# Side-chain requirements of a nanobody designed against a bacterial protease

A lone arginine, carried on a helix, stood out among the valines, threonines and aspartates of the binding site on the target, a bacterial protease. All structures and binding outcomes described here were computed, and none was tested experimentally.

Target sequence, possibly a single domain: MKTALILFADGSEELEAVTVINLLRRGGVTVVFAGLHEGPLRGSRGTVLVPDTTLDDVLDHDYDMVVLPGGQPGTNNLKTDARVLKLVRRMHEADKYVTAICAAPSVLATAGLLDGKHATSFPGSLDPFPKVLREPLAVVEDGKLITSRGPGTAMDFALTLVERLVGHAKRMEVEDGLVR

Starting nanobody: QVQLVESGGGSVQAGGSLRLSCAASGNVSIILTFGWFRQAPGKEREGVAALRVVGGKTYYADSVKGRFTVSLDNAKNTVYLQMNSLKPEDTALYYCAASLRFIKSKWPQPELYDYWGQGTQVTVSA

In silico complex, binder last:
Amino acid sequence: MKTALILFADGSEELEAVTVINLLRRGGVTVVFAGLHEGPLRGSRGTVLVPDTTLDDVLDHDYDMVVLPGGQPGTNNLKTDARVLKLVRRMHEADKYVTAICAAPSVLATAGLLDGKHATSFPGSLDPFPKVLREPLAVVEDGKLITSRGPGTAMDFALTLVERLVGHAKRMEVEDGLVR
Amino acid sequence: QVQLVESGGGSVQAGGSLRLSCAASGNVSIILTFGWFRQAPGKEREGVAALRVVGGKTYYADSVKGRFTVSLDNAKNTVYLQMNSLKPEDTALYYCAASLRFIKSKWPQPELYDYWGQGTQVTVSA
């Protein structure tokens, strides 16, 4: 059984979050969708989502992967939350997948995980982090650090996550089912 | 499109032990919580135990705490209920249930469960 934790804050990018959740579940991954607080959260484009649980409820669990969606103010809310920074550092130290899309790679950079690493992001989001080796690719992998650029690359990002957790054959099955 | 099939029920003397099994099949990766419920003749269905699939946190009704243990074998997609020190009051039809929700309550609430097995009878004689 492979497990993934997807975080969501008020102002997180709902298309990115839901795309990753959907494709990982299609790949047979057990996905936990956790909000920074109880109750409904409003995404960056106004969609209200009700996560499965809260970050406090799941902080002490090991996951095979953590995923941070972008969006604003969602990225700022993730970036300034000490629980989020502690979690991504802990998972990186435990040799687990730590992943982010759009503006959210700046959360990984803030946590100190991207210095000297190859990464991508929404244009401009990594400008404050000159030690990051920025790549203009839809999805960038540096070991178990996986980053992507935005809503338009969310499916490519999610398919890469499926492939890394459950293998290429399953990635192909999921991709075929998307009718793209 | 989750199916649950219970097994392991039967008759035992008071003080005995029994292990129930619940085999889950179909789209099992969407399940976040398993629960065991029971219903004695003439009584309401009540929660017995629950287990979160991720993290393994367990919950027990006060009447069974210390005697019953719920566990999950992820490789077999099978949930177990180990029942020790059985009492005549434990006589009931036992149901396995699965939820798409990450249930936070100490109490398994039947309305939060999306899939149900057919049940397996446990009879404990004095």
């Amino acid at each position: 059984m492979k497990t993934a934790l997807i975080l969501f804050a008020d102002g997180s990018e709902e298309l990115e979050a839901v795309t990753v959740i959907n494709l990982l579940r299609r790949g047979g991954v057990t996905v936990v969708f956790a909000g920074l607080h109880e109750g409904p959260l409003r995404g960056s484009r106004g969609t209200v989502l009700v996560p499965d649980t809260t970050l406090d409820d799941v902080l002490d669990h090991d996951y095979d992967m953590v995923v941070l969606p972008g969006g604003q103010p969602g990225t700022n809310n993730l970036k300034t939350d000490a629980r989020v920074l502690k979690l991504v550092r802990r998972m990186h130290e435990a040799d687990k997948y730590v992943t982010a899309i759009c503006a959210a790679p700046s959360v990984l950079a803030t946590a100190g995980l991207l210095d000297g690493k190859h990464a991508t992001s929404f244009p401009g989001s990594l400008d404050p982090f000159p030690k990051v080796l920025r790549e203009p690719l839809a999805v960038v992998e540096d070991g178990k650090l996986i980053t992507s650029r935005g809503p338009g690359t969310a499916m490519d990002f999610a398919l890469t996550l499926v492939e890394r957790l459950v293998g290429h054959a399953k990635r192909m099955e999921v991709e075929d089912g998307l009718v793209r | 499109q989750v199916q649950l099939v219970e097994s392991g029920g039967g008759s035992v003397q008071a003080g005995g032990s029994l292990r129930l099994s619940c085999a889950a099949s179909g789209n099992v990766s969407i399940i976040l919580t398993f629960g065991w419920f029971r219903q004695a003749p003439g009584k309401e269905r009540e929660g017995v135990a629950a287990l979160r699939v991720v993290g393994g946190k367990t919950y027990y009704a006060d009447s069974v705490k210390g005697r019953f243990t719920v566990s999950l074998d992820n490789a077999k997609n099978t949930v177990y209920l180990q029942m020790n020190s059985l009492k005549p009051e434990d006589t009931a039809l036992y149901y396995c249930a699965a939820s798409l929700r990450f249930i936070k309550s100490k109490w398994p609430q039947p309305e939060l469960y999306d899939y149900w097995g057919q049940g397996t009878q446990v009879t404990v004689s004095a």

Residues were numbered sequentially along each chain, without an antibody numbering scheme. Each candidate was made from, and compared with, the template, meaning the best nanobody up to that point. All mutations were in the binder.

## 1. Ser29Asn, Phe102Tyr, Leu112Glu

In CDR1, Ser29 lay against target Gly28. In CDR3, Phe102 contacted target Asp52, Thr53 and Val58, while Leu112 had no stable partner. Together, the mutations helped predicted binding and entered the template.

Asn29 added hydrogen bonds to the backbone of target Arg25 and Val29, Tyr102 additionally reached target Val32, and Glu112 remained unengaged. Target Asp57 lost its salt bridge with binder Arg52 but met binder Lys104. The new hydrogen bonds plausibly contributed, although this candidate isolated no single mutation.

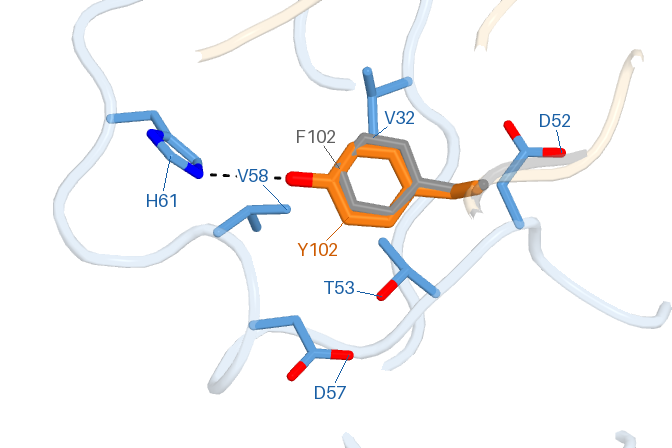
Phe102Tyr, with the old side chain gray, the new one orange and target residues, including Val32, Asp52, Thr53 and Val58, blue. Throughout, dashed lines are the polar contacts of just the one model drawn; the description keeps to bonds found in a majority of the models.

## 2. Ile30Leu, Pro108Ser

Neither Ile30 (CDR1) nor Pro108 (CDR3) touched the target consistently. With both mutations, the target was expected to be held more tightly, and both were retained.

Leu30 rested on target Arg25, whereas Ser108 found no partner. Binder Asn29 gained a backbone hydrogen bond to target Thr30, and binder Tyr102 left target Val32. Leucine may have suited the arginine's aliphatic stem, though Ser108 could have acted indirectly.

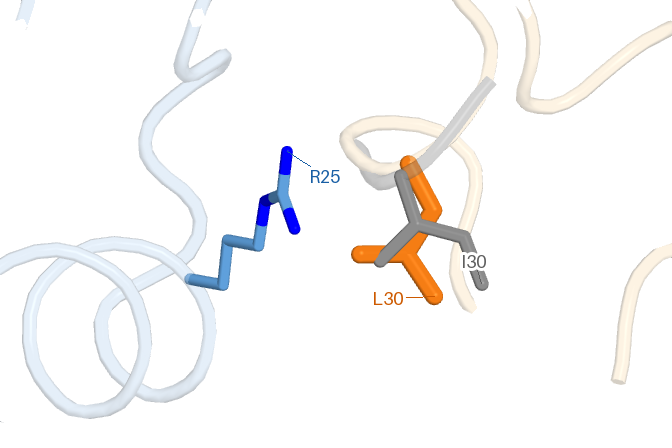
Ile30Leu beside target Arg25.

## 3. Asn29Ile, Leu30Ile, Leu32Pro

Within CDR1, Asn29 bonded to the target backbone, Leu30 touched target Arg25, and Leu32 touched target Asp52. Under these mutations, modelled affinity fell sharply, and the template was kept.

No reliable binding mode emerged. Isoleucine lacks asparagine's amide and proline constrains the backbone, so either could have unsettled the loop.

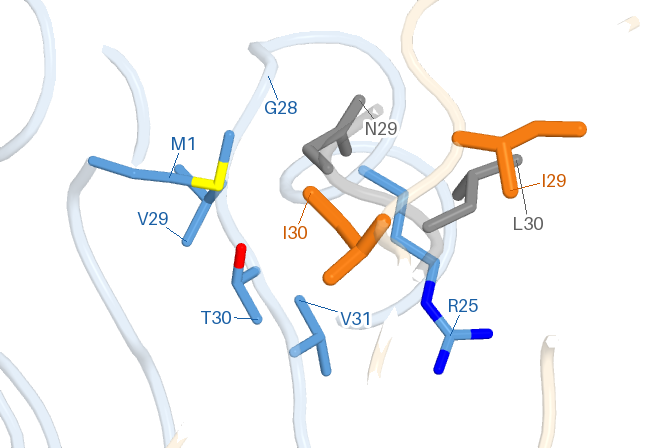
Asn29Ile and Leu30Ile, overlaid on the template pose near target Arg25, Gly28 and Val29.

## 4. Asn29Leu, Leu30Phe, Gly55Asn

Asn29 and Leu30 both engaged target Arg25, while Gly55 in CDR2 grazed target His61. The combination was judged a large loss for predicted binding and was discarded.

The nanobody could not be placed with confidence. Lost hydrogen bonds or added bulk were possible causes.

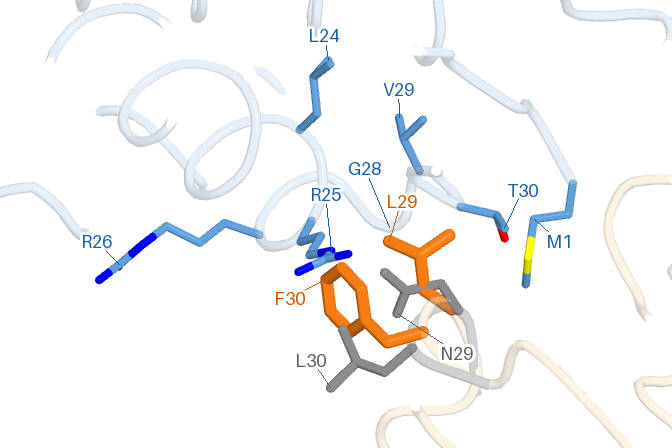
Asn29Leu and Leu30Phe, overlaid on the template pose near target Arg25, Arg26 and Gly28.

## 5. Asn29Ser

Asn29 contacted target Gly28 and hydrogen-bonded to target Arg25, Val29 and Thr30. Evaluated alone, the return to serine hurt computed binding and was rejected.

Ser29 kept the target Gly28 contact and the backbone bond to Thr30, but lost the bonds to Arg25 and Val29. Its hydroxyl probably could not reach backbone groups accessible to the longer amide.

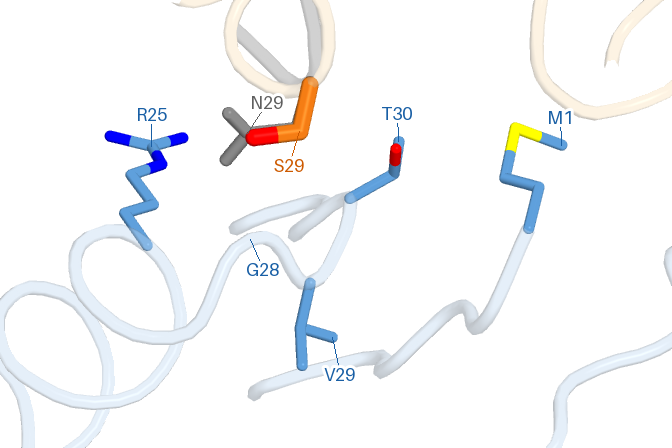
Asn29Ser with target Arg25, Gly28, Val29 and Thr30.

## 6. Asn29Met, Leu32Ile, Val54Asp

Asn29 gripped the target backbone, Leu32 met target Asp52, and Val54 in CDR2 sat against target Val32 and Tyr63. Had these mutations been adopted, the predicted hold on the target would have been much weaker.

The pose was uncertain. Methionine could not replace the amide's bonds, and aspartate presumably suited the hydrophobic patch poorly.

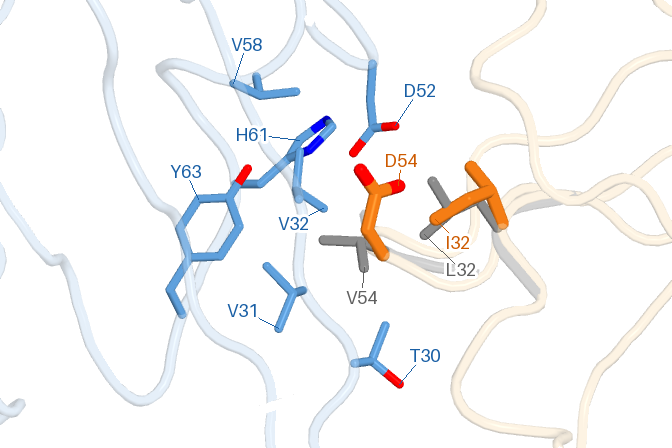
Val54Asp and Leu32Ile, overlaid on the template pose near target Val32, Asp52 and Tyr63.

## 7. Asn29Leu

Asn29, bonded to the backbone of target Arg25 and Val29, was exchanged for a nonpolar residue of similar size. Predicted affinity dropped steeply, and asparagine stayed.

This mutation alone left the complex without a dependable pose, suggesting that the position needed hydrogen bonding more than filled space. It could also have sufficed for the loss in candidate 4.

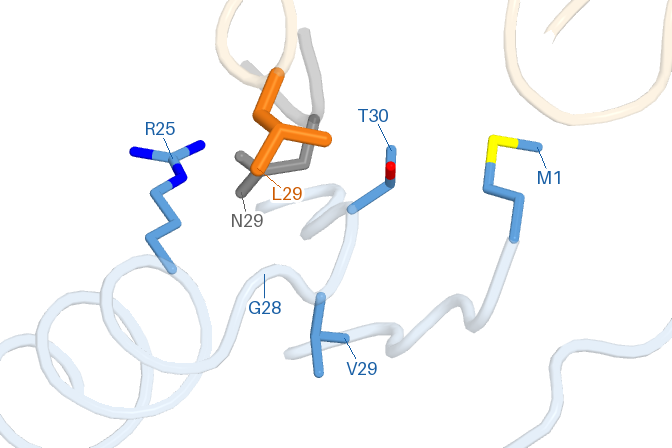
Asn29Leu with target Arg25, Gly28, Val29 and Thr30.

## 8. Ser105Lys

Ser105 in CDR3 had no persistent target contact. Its mutation was rated about neutral for predicted binding and was not retained.

Lys105 was equally unengaged, so the added charge apparently found no partner.

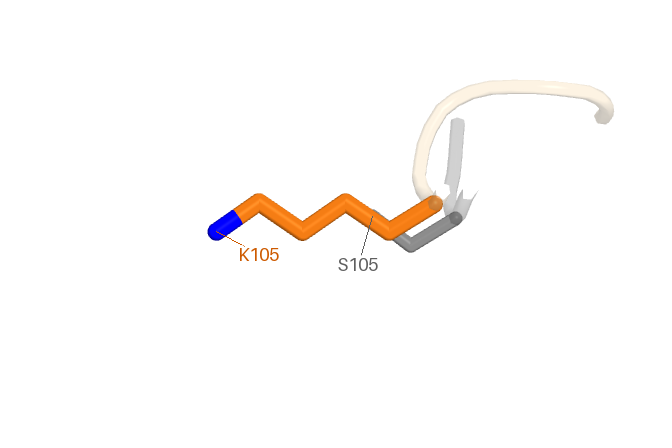
Ser105Lys, with no target residue near enough to draw.

## 9. Leu30Phe, Leu32Ser, Gly55Phe

Leu30 and Leu32 leaned on target Arg25 and Asp52, respectively, and Gly55 brushed target His61. The mutations severely hurt modelled binding, leaving the template unchanged.

No trustworthy arrangement was found. The aromatic rings may have crowded the interface, or serine may have removed useful packing.

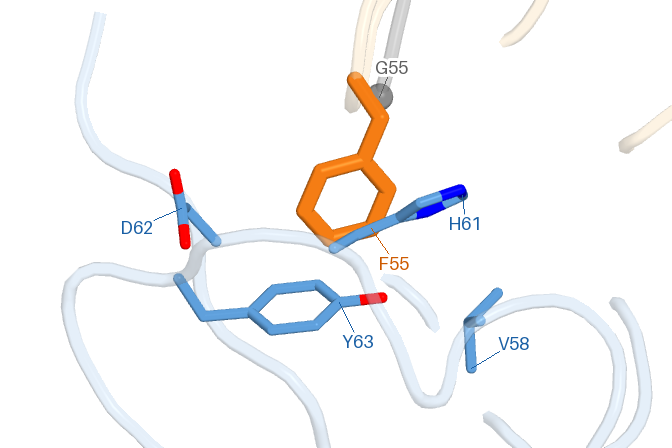
Gly55Phe, overlaid on the template pose near target His61, Asp62 and Tyr63.

## 10. Leu32Glu, Val54Ile, Leu100Ile

Leu32 contacted target Asp52, which Leu100 in CDR3 only skimmed, and Val54 contacted target Val32 and Tyr63. With these mutations, the target was expected to be held far more weakly, so none was kept.

The binding mode was unresolved. Repulsion between Glu32 and target Asp52 was a plausible cause, but the two isoleucines could not be excluded.

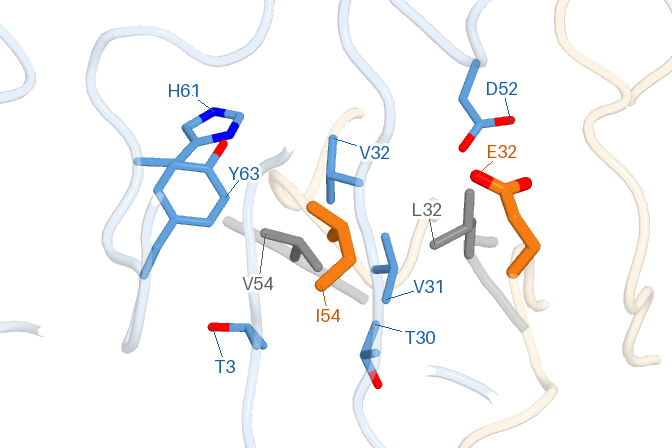
Val54Ile and Leu32Glu with target Val32, Asp52 and Tyr63.

## 11. Tyr102Leu

Tyr102 covered target Asp52, Thr53 and Val58. Under this mutation, computed affinity scarcely moved, and tyrosine remained in the template.

Leu102 touched only target Thr53, while target Asp57 switched its salt bridge from binder Lys104 to binder Arg52. An aromatic ring thus appeared dispensable in this template.

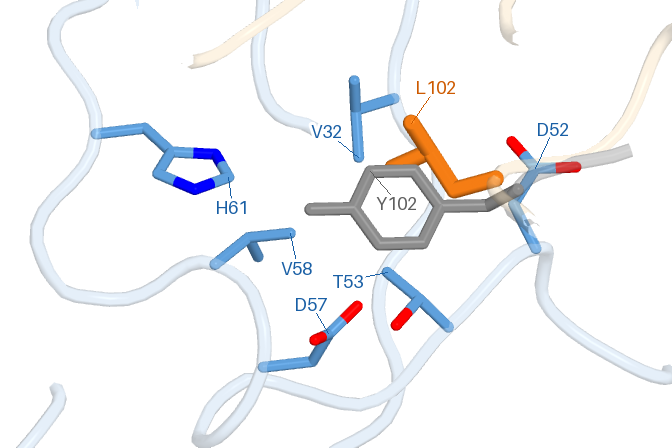
Tyr102Leu with target Asp52, Thr53, Asp57 and Val58.

## 12. Leu30Gly, Val54Leu, Gly55Ala

Leu30 lay on target Arg25, Val54 on target Val32 and Tyr63, and Gly55 at the edge of target His61. This set counted as a major loss for predicted binding and was dropped.

No pose was reliable enough to interpret. Glycine may have cost CDR1 packing and rigidity, or the larger CDR2 residues may have fitted poorly.

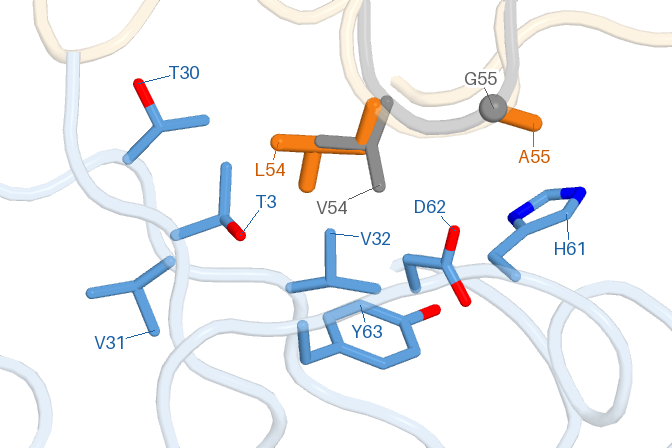
Val54Leu and Gly55Ala, overlaid on the template pose near target Val32, His61 and Tyr63.

## 13. Ile103Leu

Ile103 in CDR3 made no lasting contact with the target. Its replacement helped predicted binding and was carried forward.

Leu103 made no such contact either. However, binder Tyr102 gained a hydrogen bond to target His61, and binder Arg52 replaced binder Lys104 in the salt bridge with target Asp57. The benefit was probably indirect, perhaps because removing a β-branched residue let the loop settle differently.

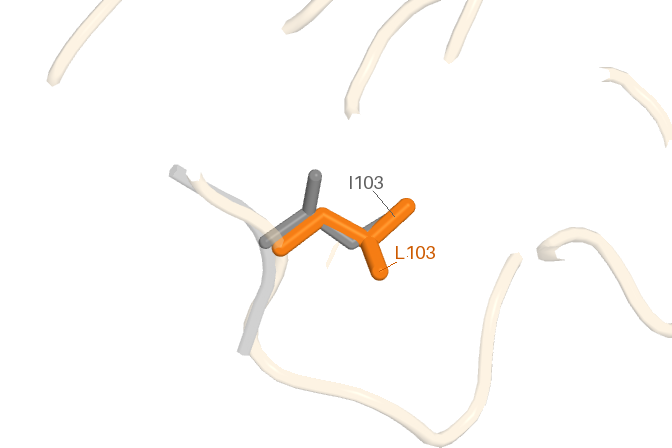
Ile103Leu, with no target residue within drawing range.

## 14. Ile31Val, Tyr102Phe, Lys104Arg

Ile31 in CDR1 lacked a stable partner, and Lys104 lightly touched target Asp57. Tyr102 contacted target Thr53 and Val58 and bonded to target His61. With the mutations, the target was predicted to be held about as tightly, and the template stood.

Phe102 lost the hydrogen bond but added packing against target Asp52, Arg104 formed a salt bridge with target Glu38, and Val31 remained unengaged. Gains and losses may have cancelled.

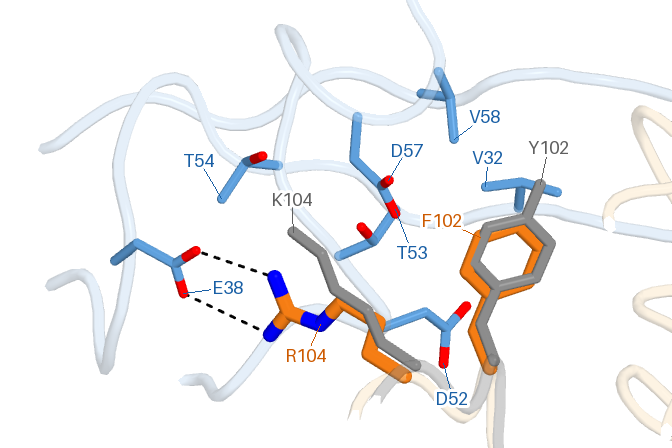
Tyr102Phe and Lys104Arg with target Glu38, Asp52, Thr53 and Val58.

## 15. Tyr102His

Tyr102 spanned target Thr53, Val58 and His61. Under this mutation, modelled affinity declined, and histidine was not adopted.

His102 retained only target Thr53, and binder Asn29 lost its backbone bond to target Thr30. Leucine had been tolerated with equally sparse packing, so histidine's polarity or the newer template's bond to target His61 may have made the difference.

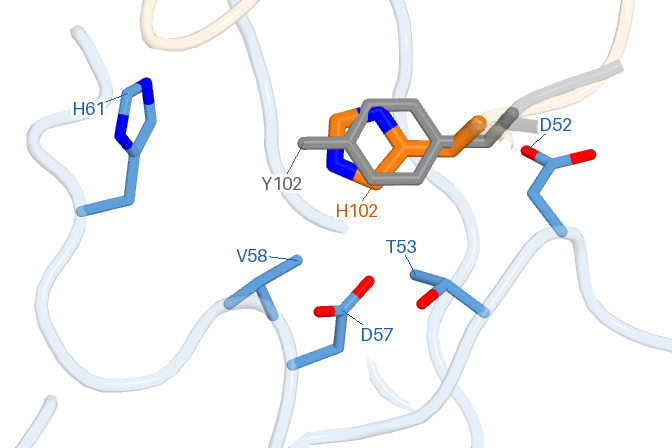
Tyr102His with target Thr53, Val58 and His61.

## 16. Asn29Tyr, Arg52Ile, Lys104Arg

Asn29 bonded to the target backbone, and Arg52 in CDR2 paired with target Asp57, which Lys104 grazed. The candidate was judged a heavy loss for computed binding and was set aside.

Tyr29 touched target Arg25 and Gly28 without hydrogen bonds, Ile52 disengaged, and binder Tyr102 lost its bond to target His61. Arg104 formed salt bridges with target Glu38 and Asp57, while binder Val54 and Tyr102 reached target Thr3 and Val32, respectively. These additions apparently could not offset the lost polar contacts.

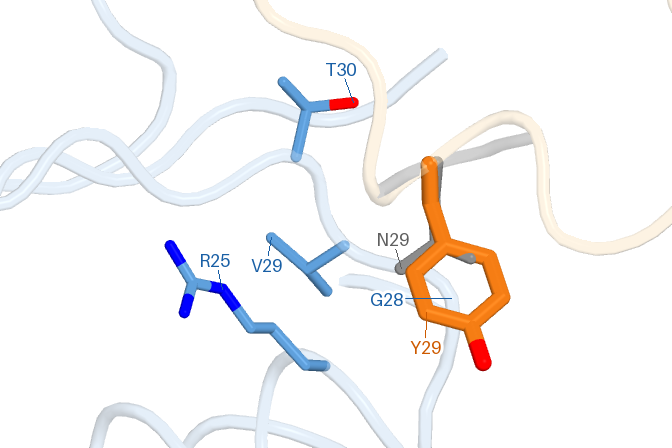
Asn29Tyr with target Arg25, Gly28, Val29 and Thr30.

## 17. Asn29Ser, Arg52Ile, Tyr102Phe

Asn29, Arg52 and Tyr102 made polar contacts with the target's backbone, Asp57 and His61, respectively. Mutating them together hurt predicted binding, and the template was retained.

Ser29 kept only target Gly28 and Thr30, and Ile52 had no stable partner. Phe102 lost the hydrogen bond but spread over target Val32, Asp52, Thr53, Asp57 and Val58, while binder Lys104 took over the salt bridge. As in candidate 5, the missing amide was a likely contributor.

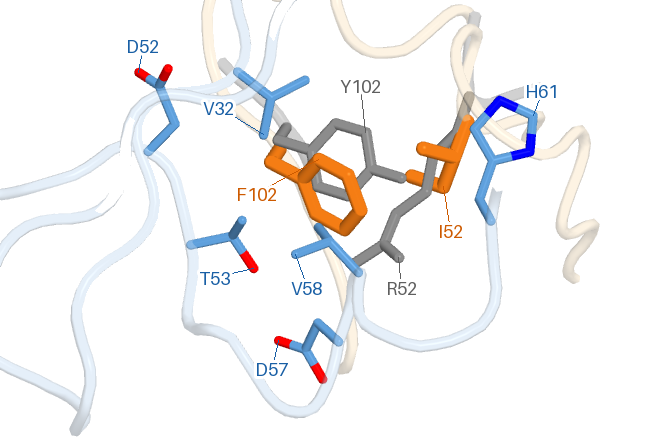
Tyr102Phe and Arg52Ile with target Val32, Asp52, Thr53, Asp57 and Val58.

## Final design and preferences of the target

Candidate 13 was the best overall, combining Ser29Asn, Ile30Leu, Phe102Tyr, Ile103Leu, Pro108Ser and Leu112Glu. Its interface was confidently modelled, and its predicted binding far exceeded that of the starting nanobody.

Final sequence: QVQLVESGGGSVQAGGSLRLSCAASGNVNLILTFGWFRQAPGKEREGVAALRVVGGKTYYADSVKGRFTVSLDNAKNTVYLQMNSLKPEDTALYYCAASLRYLKSKWSQPEEYDYWGQGTQVTVSA

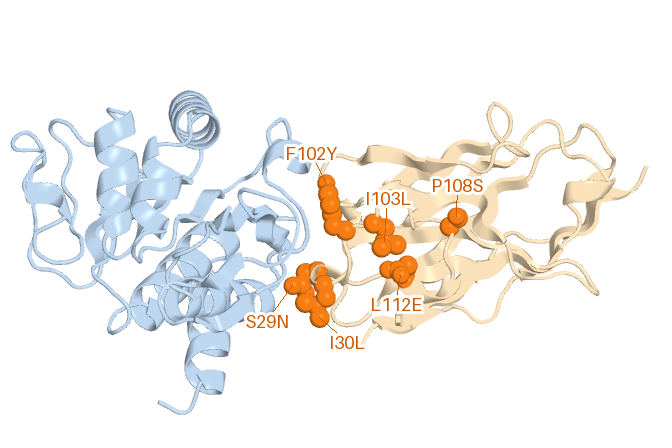
The final complex, with the target pale blue, the binder pale orange and side chains that differ from the start as orange spheres.

The predictions most clearly favored asparagine at binder position 29, bonded to the backbone of target Arg25 and Val29. Serine was poorer there, and leucine far poorer. Aliphatic binder residues supplied packing: Leu30 on target Arg25, Leu32 on target Asp52, and Val54 on target Val32 and Tyr63. Binder Val53 and framework Asn74 touched target Met1 but were never varied.

In CDR3, the predictions favored leucine over isoleucine at 103 and a largely hydrophobic residue at 102. Tyrosine there reached target His61, although leucine and phenylalanine were tolerated in some settings. Binder Arg52 supplied a positive charge for target Asp57, but its value was never isolated.

The predictions argued against losing the amide at 29 or placing histidine at 102. Less certainly, because these mutations came only in combinations, they disfavored acidic residues at 32 or 54, added bulk at 54 or 55, and glycine or phenylalanine at 30.